# Swapping nanobody side chains against YlbF

The target is the cell fate regulator YlbF from Alicyclobacillus.

Target sequence: MNSPKPVDMVELLSLTEELADAILESDEVKAYQEAEAKLQNNPKARKLLQQFQDLTEQIAELQARGVPAIHMANMLKTLESVKQELDSEPEAVLLQKSAENVENLLEQIGKQMARPLTEPYTFKKD

Starting nanobody, numbered sequentially: QVQLVESGGGLVQAGDSLRLACAASGIIIIVLEIGWFRQAPGKEREYIARIANFSDKTYYADSVKGRYTISRDNAKNTAYLQMNSLKPEDTANYYCAASNGVFSGRRASGYNYWGQGTQVTVSS

The two are predicted to dock like this:
């Protein structure tokens, strides 16, 4: 189990499940889930988000194919209008801010997990 | 292919101002949320500022609020970071980053495109 060579996969999976549970119970994830639920109950905000995602994908595809910006002018106008409306929707703003907080949490966890690999080696006694 | 190229770095004295530019190519800059990050030697990359796509909404890290201003010139397809009242602790490699999502946030992982960086050195 504490052997430096073999990994106990049963224990590793158990610790992984404990970490996942702790993440799911965090204030950051709870706030994100609450924001998502509020968005599901706002059909206007959901439609605007879908429109933004669809138009952004279409523009990216056309840009990748070399289509000049002048030929996308109407799509860009529509996307701007959708973005401005999204920015005024409280549930969309809340979801965006709560998603950032979850991403910050996950980044800190990832840094913590990688720390032993990036720190100078020192001998430790049990 | 989307490319971001930073320029305008250099050596300045404490108290000076400096303007960094981030020229975008291969994409229309208005569709991007543009952010600036910096990394001093031996330190982690630090979020500085961002400007939302399709609007003039701007956001700043507390460490630079009131001293730095982010802006965008759509005609030149370029974003700028105006840095005033520079301090020796502002010495870092400054990176322009961009995302084509709805909201990229303060985390480096929220940005899809990165420049090569431009060095800013502030002597006391």
């Amino acid at each position: 189990m504490n052997s430096p060579k073999p990994v106990d996969m049963v224990e590793l999976l158990s610790l992984t499940e404990e970490l996942a549970d702790a993440i799911l119970e965090s204030d950051e994830v709870k706030a994100y889930q609450e924001a998502e639920a509020k968005l599901q109950n706002n059909p206007k905000a959901r439609k605007l988000l879908q429109q933004f995602q669809d138009l952004t994908e279409q523009i990216a595809e056309l840009q990748a194919r070399g289509v000049p910006a002048i030929h996308m002018a109407n799509m860009l106008k529509t996307l701007e209008s959708v973005k401005q409306e999204l920015d005024s929707e409280p549930e969309a703003v809340l979801l965006q801010k709560s998603a950032e907080n979850v991403e910050n949490l996950l980044e800190q966890i990832g840094k913590q997990m990688a720390r032993p690999l990036t720190e100078p080696y020192t001998f430790k006694k049990d | 292919q989307v490319q971001l190229v930073e320029s305008g770095g250099g050596l300045v004295q404490a108290g000076d101002s400096l303007r960094l530019a981030c020229a975008a190519s291969g994409i229309i800059i208005i569709v991007l949320e543009i952010g600036w990050f910096r990394q001093a030697p031996g330190k982690e990359r630090e979020y500085i500022a961002r400007i939302a796509n399709f609007s003039d909404k701007t956001y700043y890290a507390d460490s630079v609020k009131g001293r730095y201003t982010i802006s965008r010139d759509n005609a030149k397809n370029t974003a700028y970071l105006q840095m005033n009242s520079l301090k020796p602790e502002d010495t870092a490699n400054y990176y322009c980053a961009a995302s084509n999502g709805v909201f990229s946030g303060r985390r480096a992982s929220g940005y899809n495109y990165w420049g090569q960086g431009t060095q800013v050195t502030v002597s006391s």

All structures and outcomes described here were computed, and none was measured in an experiment.

## 1. V31P

The first swap replaced V31 in the binder's CDR1. Its contacts were unknown, since the starting design had no reliable placement on the target. For V31P, the model expected binding to rise, and this variant became the baseline.

P31 rested against target L76. Proline restricts the backbone, so it may have steadied the loop while offering the leucine a nonpolar ring.

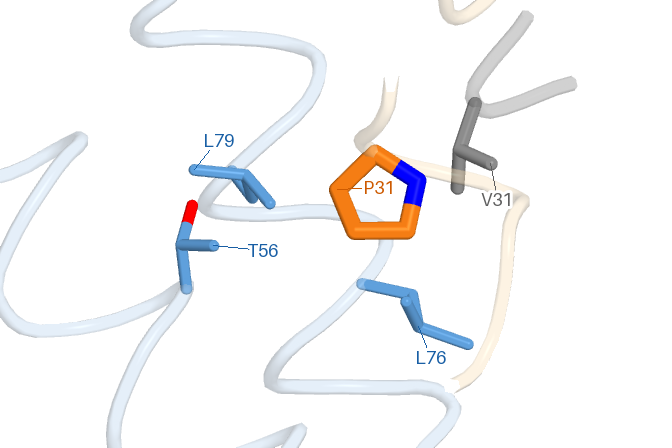
V31P near target T56, L76 and L79, with the old side chain gray, the new one orange and target residues blue. Throughout, dashed lines are the polar contacts of just the one model drawn; the description keeps to bonds found in a majority of the models.

## 2. Y59R

Binder Y59, in CDR2, had no consistent target partner. Predicted binding by the Y59R variant resembled that of the baseline, which was kept.

R59 formed a salt bridge with target E100. Exposed charge pairs often barely repay the cost of shedding water, which may explain the tie.

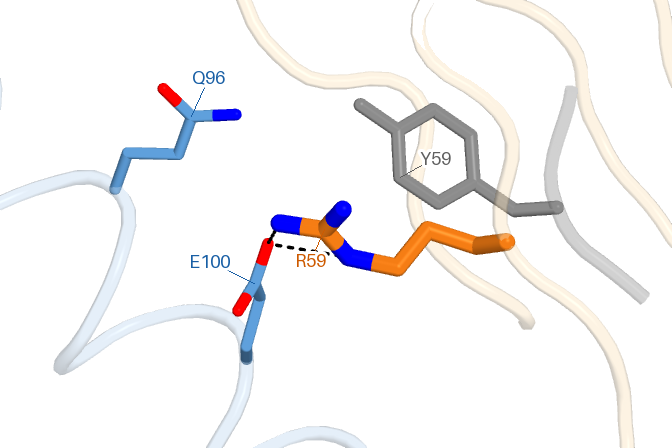
Y59R beside target Q96 and E100.

## 3. I27Q and N53D

Binder I27 (CDR1) grazed target Q63, while N53 (CDR2) brushed target F52 and K83. Carrying I27Q and N53D, the nanobody was predicted to be a far weaker binder than the baseline, and both swaps were dropped.

No dependable pose emerged, and this variant alone could not show which swap was responsible.

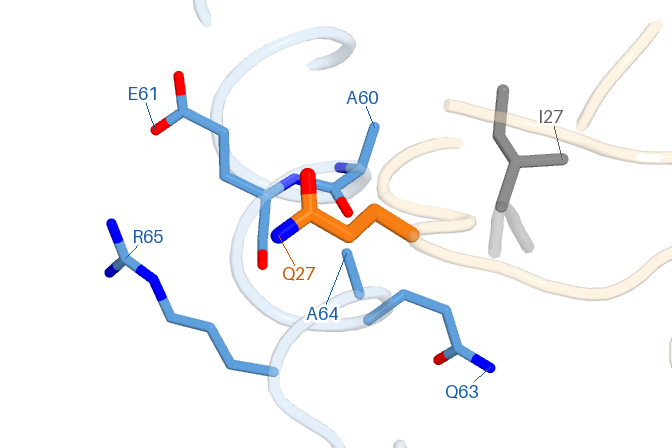
I27Q overlaid on the baseline pose, near target Q63 and its neighbors.

## 4. L32P and S104N

Binder L32 (CDR1) lacked a steady contact, and S104 (CDR3) only skimmed target E103. After L32P and S104N, modelled binding deteriorated sharply, so the baseline stood.

The variant could not be placed reliably. A second proline directly after P31 may have distorted CDR1, although the larger asparagine could also have contributed.

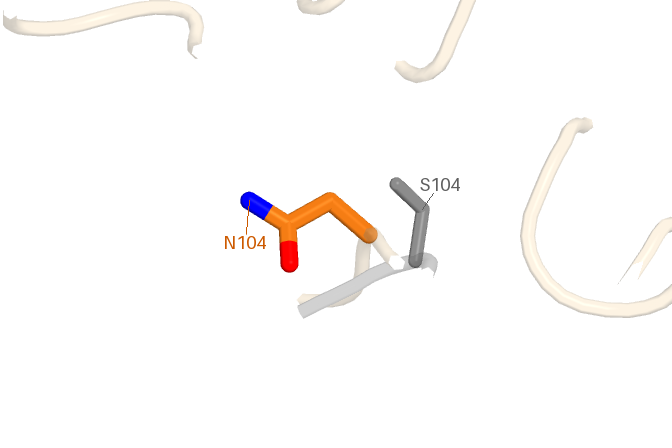
S104N overlaid on the baseline pose, with no target residue close enough to draw.

## 5. I27Q

The I27Q variant was built from the baseline, changing only the isoleucine that grazed target Q63. It was predicted to be the weaker binder and was set aside.

Its pose was uncertain, but a nonpolar residue here may help organize CDR1. The loss was smaller than in variant 3, suggesting that N53D had done additional harm.

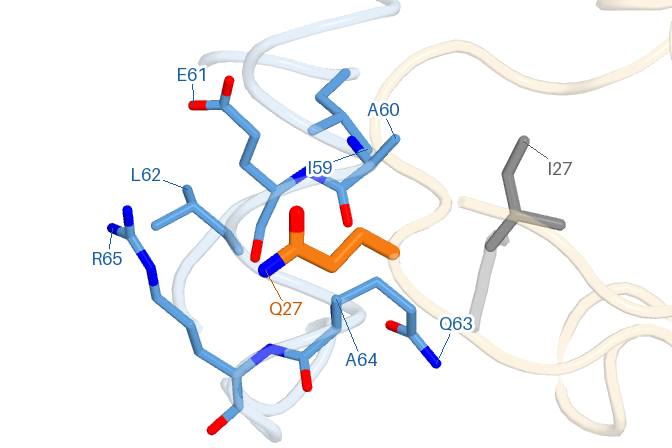
I27Q overlaid on the baseline pose, beside target I59 through R65.

## 6. I27F and R106E

Binder I27 lightly touched target Q63, and R106 (CDR3) hydrogen-bonded to target N104. For I27F with R106E, the model expected binding to hold, and the baseline stayed.

F27 kept the light touch, consistent with a nonpolar preference, while E106 had no steady partner. Elsewhere, binder E44 gained a salt bridge to target K111 and binder R50 lost one to target E100, perhaps an even trade.

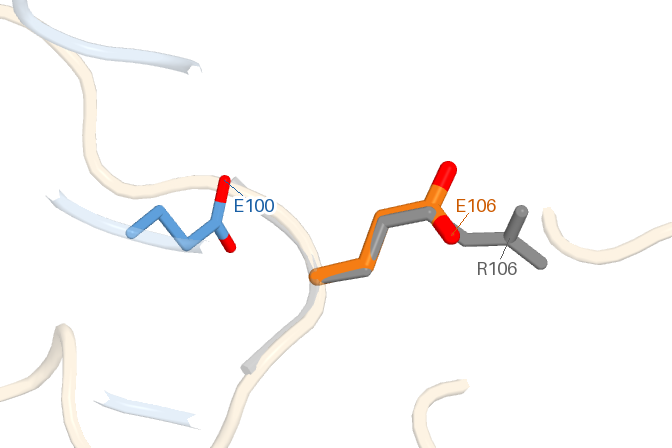
R106E near target E100, with the old binder overlaid on the new pose.

## 7. I28Q and S104D

Binder I28 (CDR1) lay against target L76, and S104 skimmed target E103. Predicted binding with I28Q and S104D trailed far behind that of the baseline, and neither was kept.

The variant found no convincing pose. Glutamine may have weakened a hydrophobic contact, and aspartate may have been repelled by the target's glutamate.

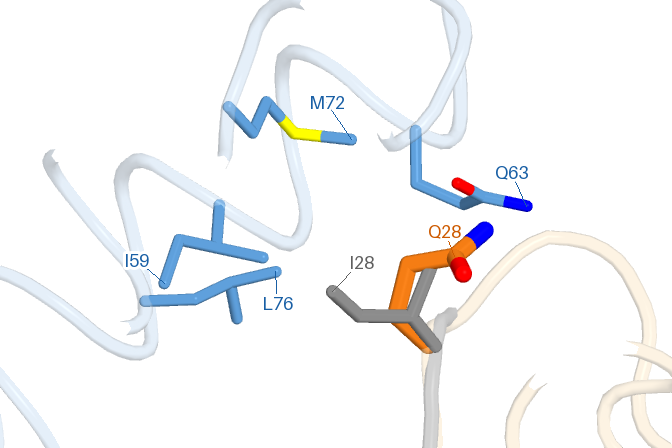
I28Q overlaid on the baseline pose, among target I59, Q63, M72 and L76.

## 8. F103M and R106H

In CDR3, F103 leaned on target L95 and Q96, and R106 hydrogen-bonded to target N104. Carrying F103M and R106H, the nanobody was expected to bind more weakly than the baseline, which remained.

The new contacts were uncertain. Since variant 6 had tolerated losing R106, removal of the aromatic ring was the likelier cause, though it was not tested alone.

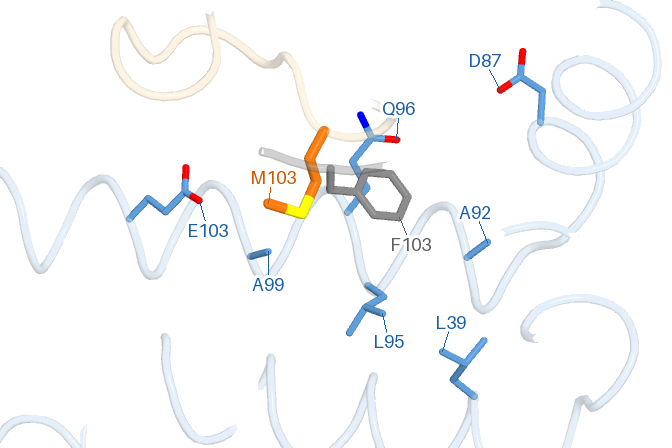
F103M amid target residues including L39, A92, L95 and Q96.

## 9. P31N and L32I

Binder P31 rested on target L76, while L32 had no regular partner. After P31N and L32I, computed binding deteriorated greatly, and both were discarded.

The pose became unreliable, as it had been with valine at position 31. That fitted a role for proline in shaping the loop, without clearing L32I.

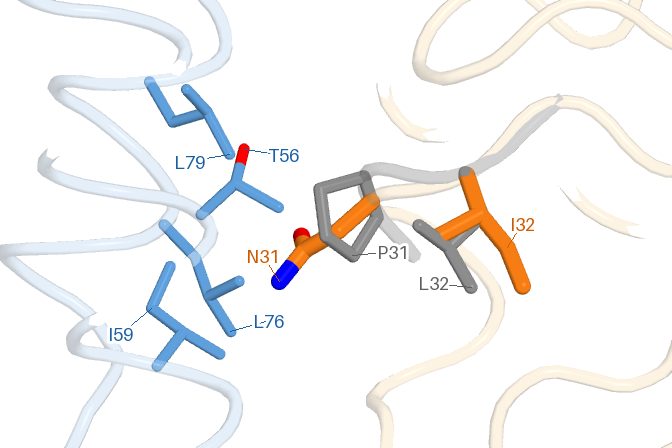
P31N and L32I overlaid on the baseline pose, near target T56, I59, L76 and L79.

## 10. N53M and N100I

Binder N53 brushed target F52 and K83, and N100 (CDR3) sat against target T56. The variant built with N53M and N100I was predicted to be much the weaker binder, leaving the baseline in place.

No trustworthy pose resulted. Both swaps replaced a compact polar amide with a greasier side chain, which may have fitted poorly at either site.

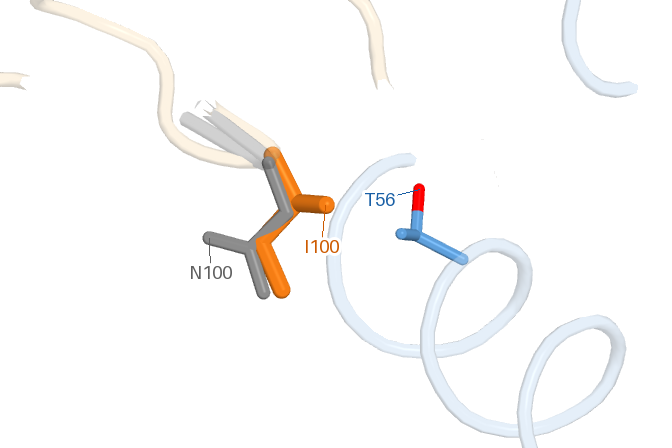
N100I overlaid on the baseline pose, beside target T56.

## 11. I28L and F54H

Binder I28 contacted target L76, and F54 (CDR2) lay across target L79, E80 and K83. For I28L with F54H, the model expected binding to fall, and neither was adopted.

Placement was again doubtful. Histidine may have covered the helix less well than the more hydrophobic phenylalanine, or leucine's different branching may have spoiled the fit.

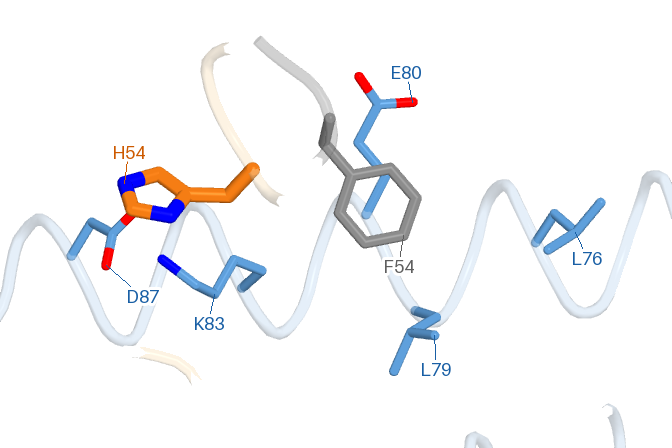
F54H overlaid on the baseline pose, near target residues including L79, E80 and K83.

## 12. Y59N

Binder Y59 made no lasting target contact. Modelled binding by the Y59N variant resembled that of the baseline, so tyrosine stayed.

N59 found no partner either, and binder F103 lost contact with target L95 at no evident cost. With three different side chains faring alike, position 59 appeared permissive.

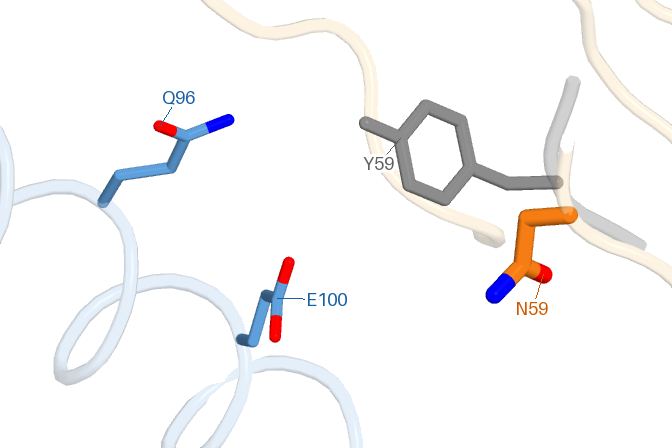
Y59N beside target Q96 and E100.

## 13. I27T and I28K

Binder I27 grazed target Q63, and I28 pressed against target L76. Carrying I27T and I28K, the nanobody was predicted to bind far more weakly than the baseline and was rejected.

It had no settled pose. Like the earlier glutamine swaps, this suggested that polar side chains suit this hydrophobic stretch of CDR1 poorly.

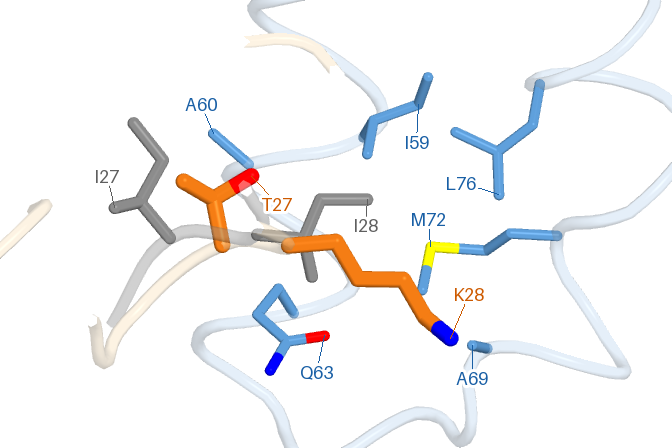
I27T and I28K overlaid on the baseline pose, near target residues including Q63, A69, M72 and L76.

## 14. G101F and F103W

In CDR3, G101 just reached target F52, and F103 leaned on target L95 and Q96. After G101F and F103W, predicted binding improved greatly, and both joined V31P in the baseline.

F101 still only brushed target F52. W103, however, nestled among target L39, L49, L86, A92, L95 and Q96, and hydrogen-bonded to target D87 and Q96. Binder N53 gained a hydrogen bond to target K83, against which binder V102 now packed. Binder R106 hydrogen-bonded to the backbone of target E100, which lost its salt bridge to binder R50.

Tryptophan's large ring and hydrogen-bond donor plausibly suited a leucine-rich pocket with polar neighbors, but neither swap was tested alone.

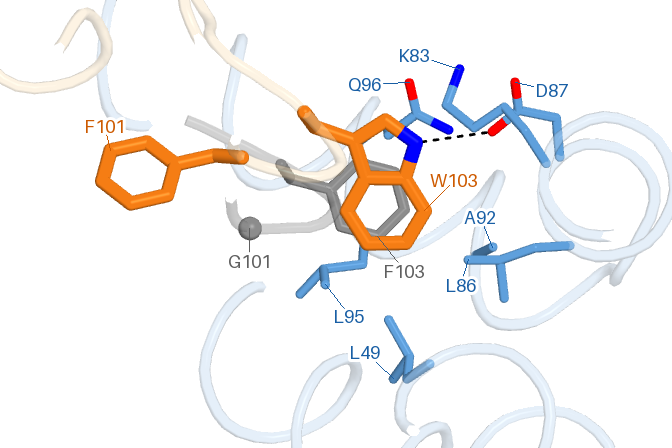
F103W and G101F with target residues including L49, L86, D87, L95 and Q96.

## 15. R106P

Binder R106 now formed salt bridges with target E103 and E107, and hydrogen bonds with target E100, E103 and N104. The R106P variant, built from this baseline, was predicted to be neither stronger nor weaker and was not retained.

P106 packed against target A99, E100 and E103. Binder I28 reached target A69 and binder E33 paired with target K83, but binder E46 approached the like-charged target E107, and W103 lost its hydrogen bond to target Q96. These changes may have cancelled out.

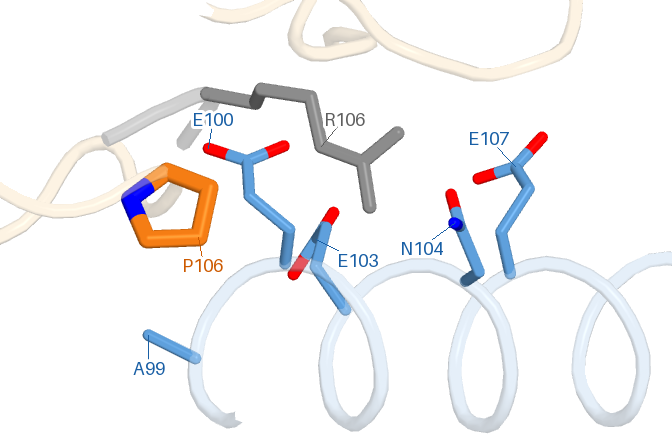
R106P beside target A99, E100, E103, N104 and E107.

## 16. N53Y

Binder N53 lay against target K83 and hydrogen-bonded to it. For N53Y, the model expected binding to fall steeply, so asparagine stayed.

No reliable pose remained. Tyrosine was probably too bulky, and the earlier aspartate and methionine variants were also consistent with a need for a small, neutral, polar residue.

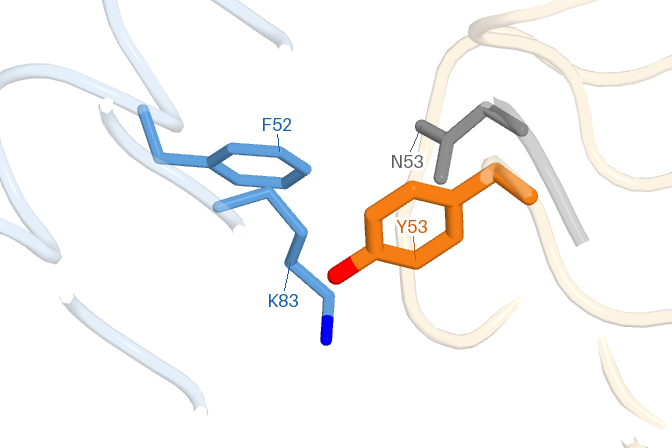
N53Y beside target F52 and K83.

## 17. S55G and R107L

Binder S55 (CDR2) had no steady contact, while R107 (CDR3) rested on target E103. Predicted binding with S55G and R107L surpassed that of the baseline, and both were carried forward.

G55 still lacked a partner, but L107 packed against target E103 and L106. Binder I28 gained target A69, while F54 lost target K83 and R106 lost its bond to the backbone of target E100. The leucine pairing may have helped, as may glycine's backbone freedom.

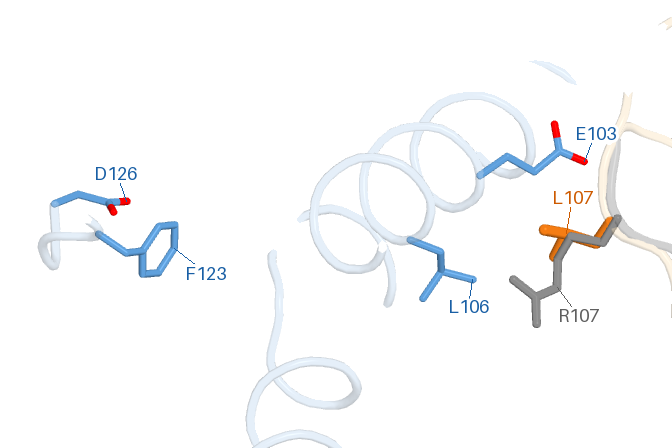
R107L with target E103, L106, F123 and D126.

## 18. V102T and G105A

In CDR3, V102 sat against target F52 and K83, and G105 skimmed target E103. Carrying V102T and G105A, the nanobody was predicted to be a far weaker binder than the baseline, which was kept.

Its placement was uncertain. Threonine may have put a hydroxyl into nonpolar surroundings, or alanine may have strained a turn that needed glycine.

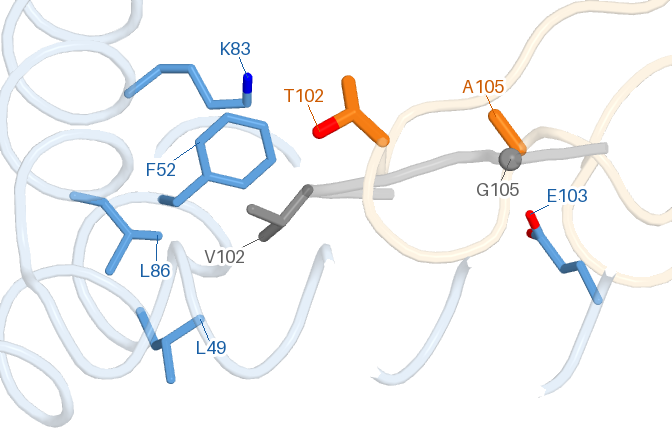
V102T and G105A overlaid on the baseline pose, near target L49, F52, K83, L86 and E103.

## What the target wants

The best design combined V31P, S55G, G101F, F103W and R107L. Its predicted binding was far better than the starting design's, and its interface was modelled with moderate confidence.

Final sequence: QVQLVESGGGLVQAGDSLRLACAASGIIIIPLEIGWFRQAPGKEREYIARIANFGDKTYYADSVKGRYTISRDNAKNTAYLQMNSLKPEDTANYYCAASNFVWSGRLASGYNYWGQGTQVTVSS

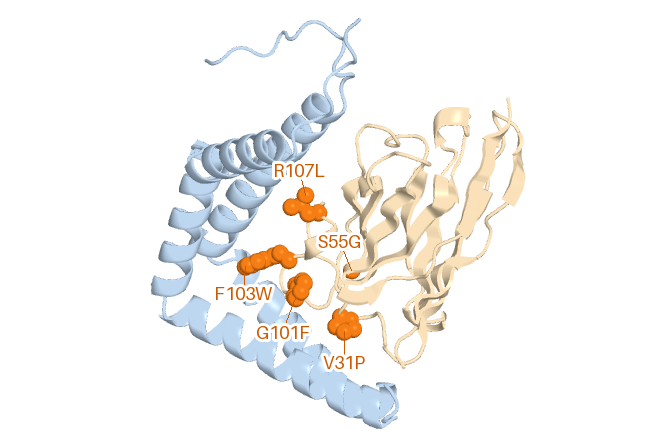
The final complex, with the target pale blue, the binder pale orange and side chains changed from the start as orange spheres.

The predictions favor mostly hydrophobic contact with the target's helices. In CDR3, that means tryptophan at 103 for the leucine-rich pocket, valine at 102 against target F52 and K83, and leucine at 107 beside target L106. In the other loops, they favor I28 and the rigid P31 on target L76, and the aromatic F54 across target L79 and E80. Compact asparagines appear to suit binder positions 53 and 100, near target K83 and T56 respectively.

Salt bridges seem less decisive: binder R106 pairs with target glutamates but was replaceable, and adding a bridge at binder position 59 brought no gain. The predictions argue against polar residues at binder positions 27 and 28, and against bulk at 53. Paired swaps also suggest caution about changing binder L32, V102, S104 or G105.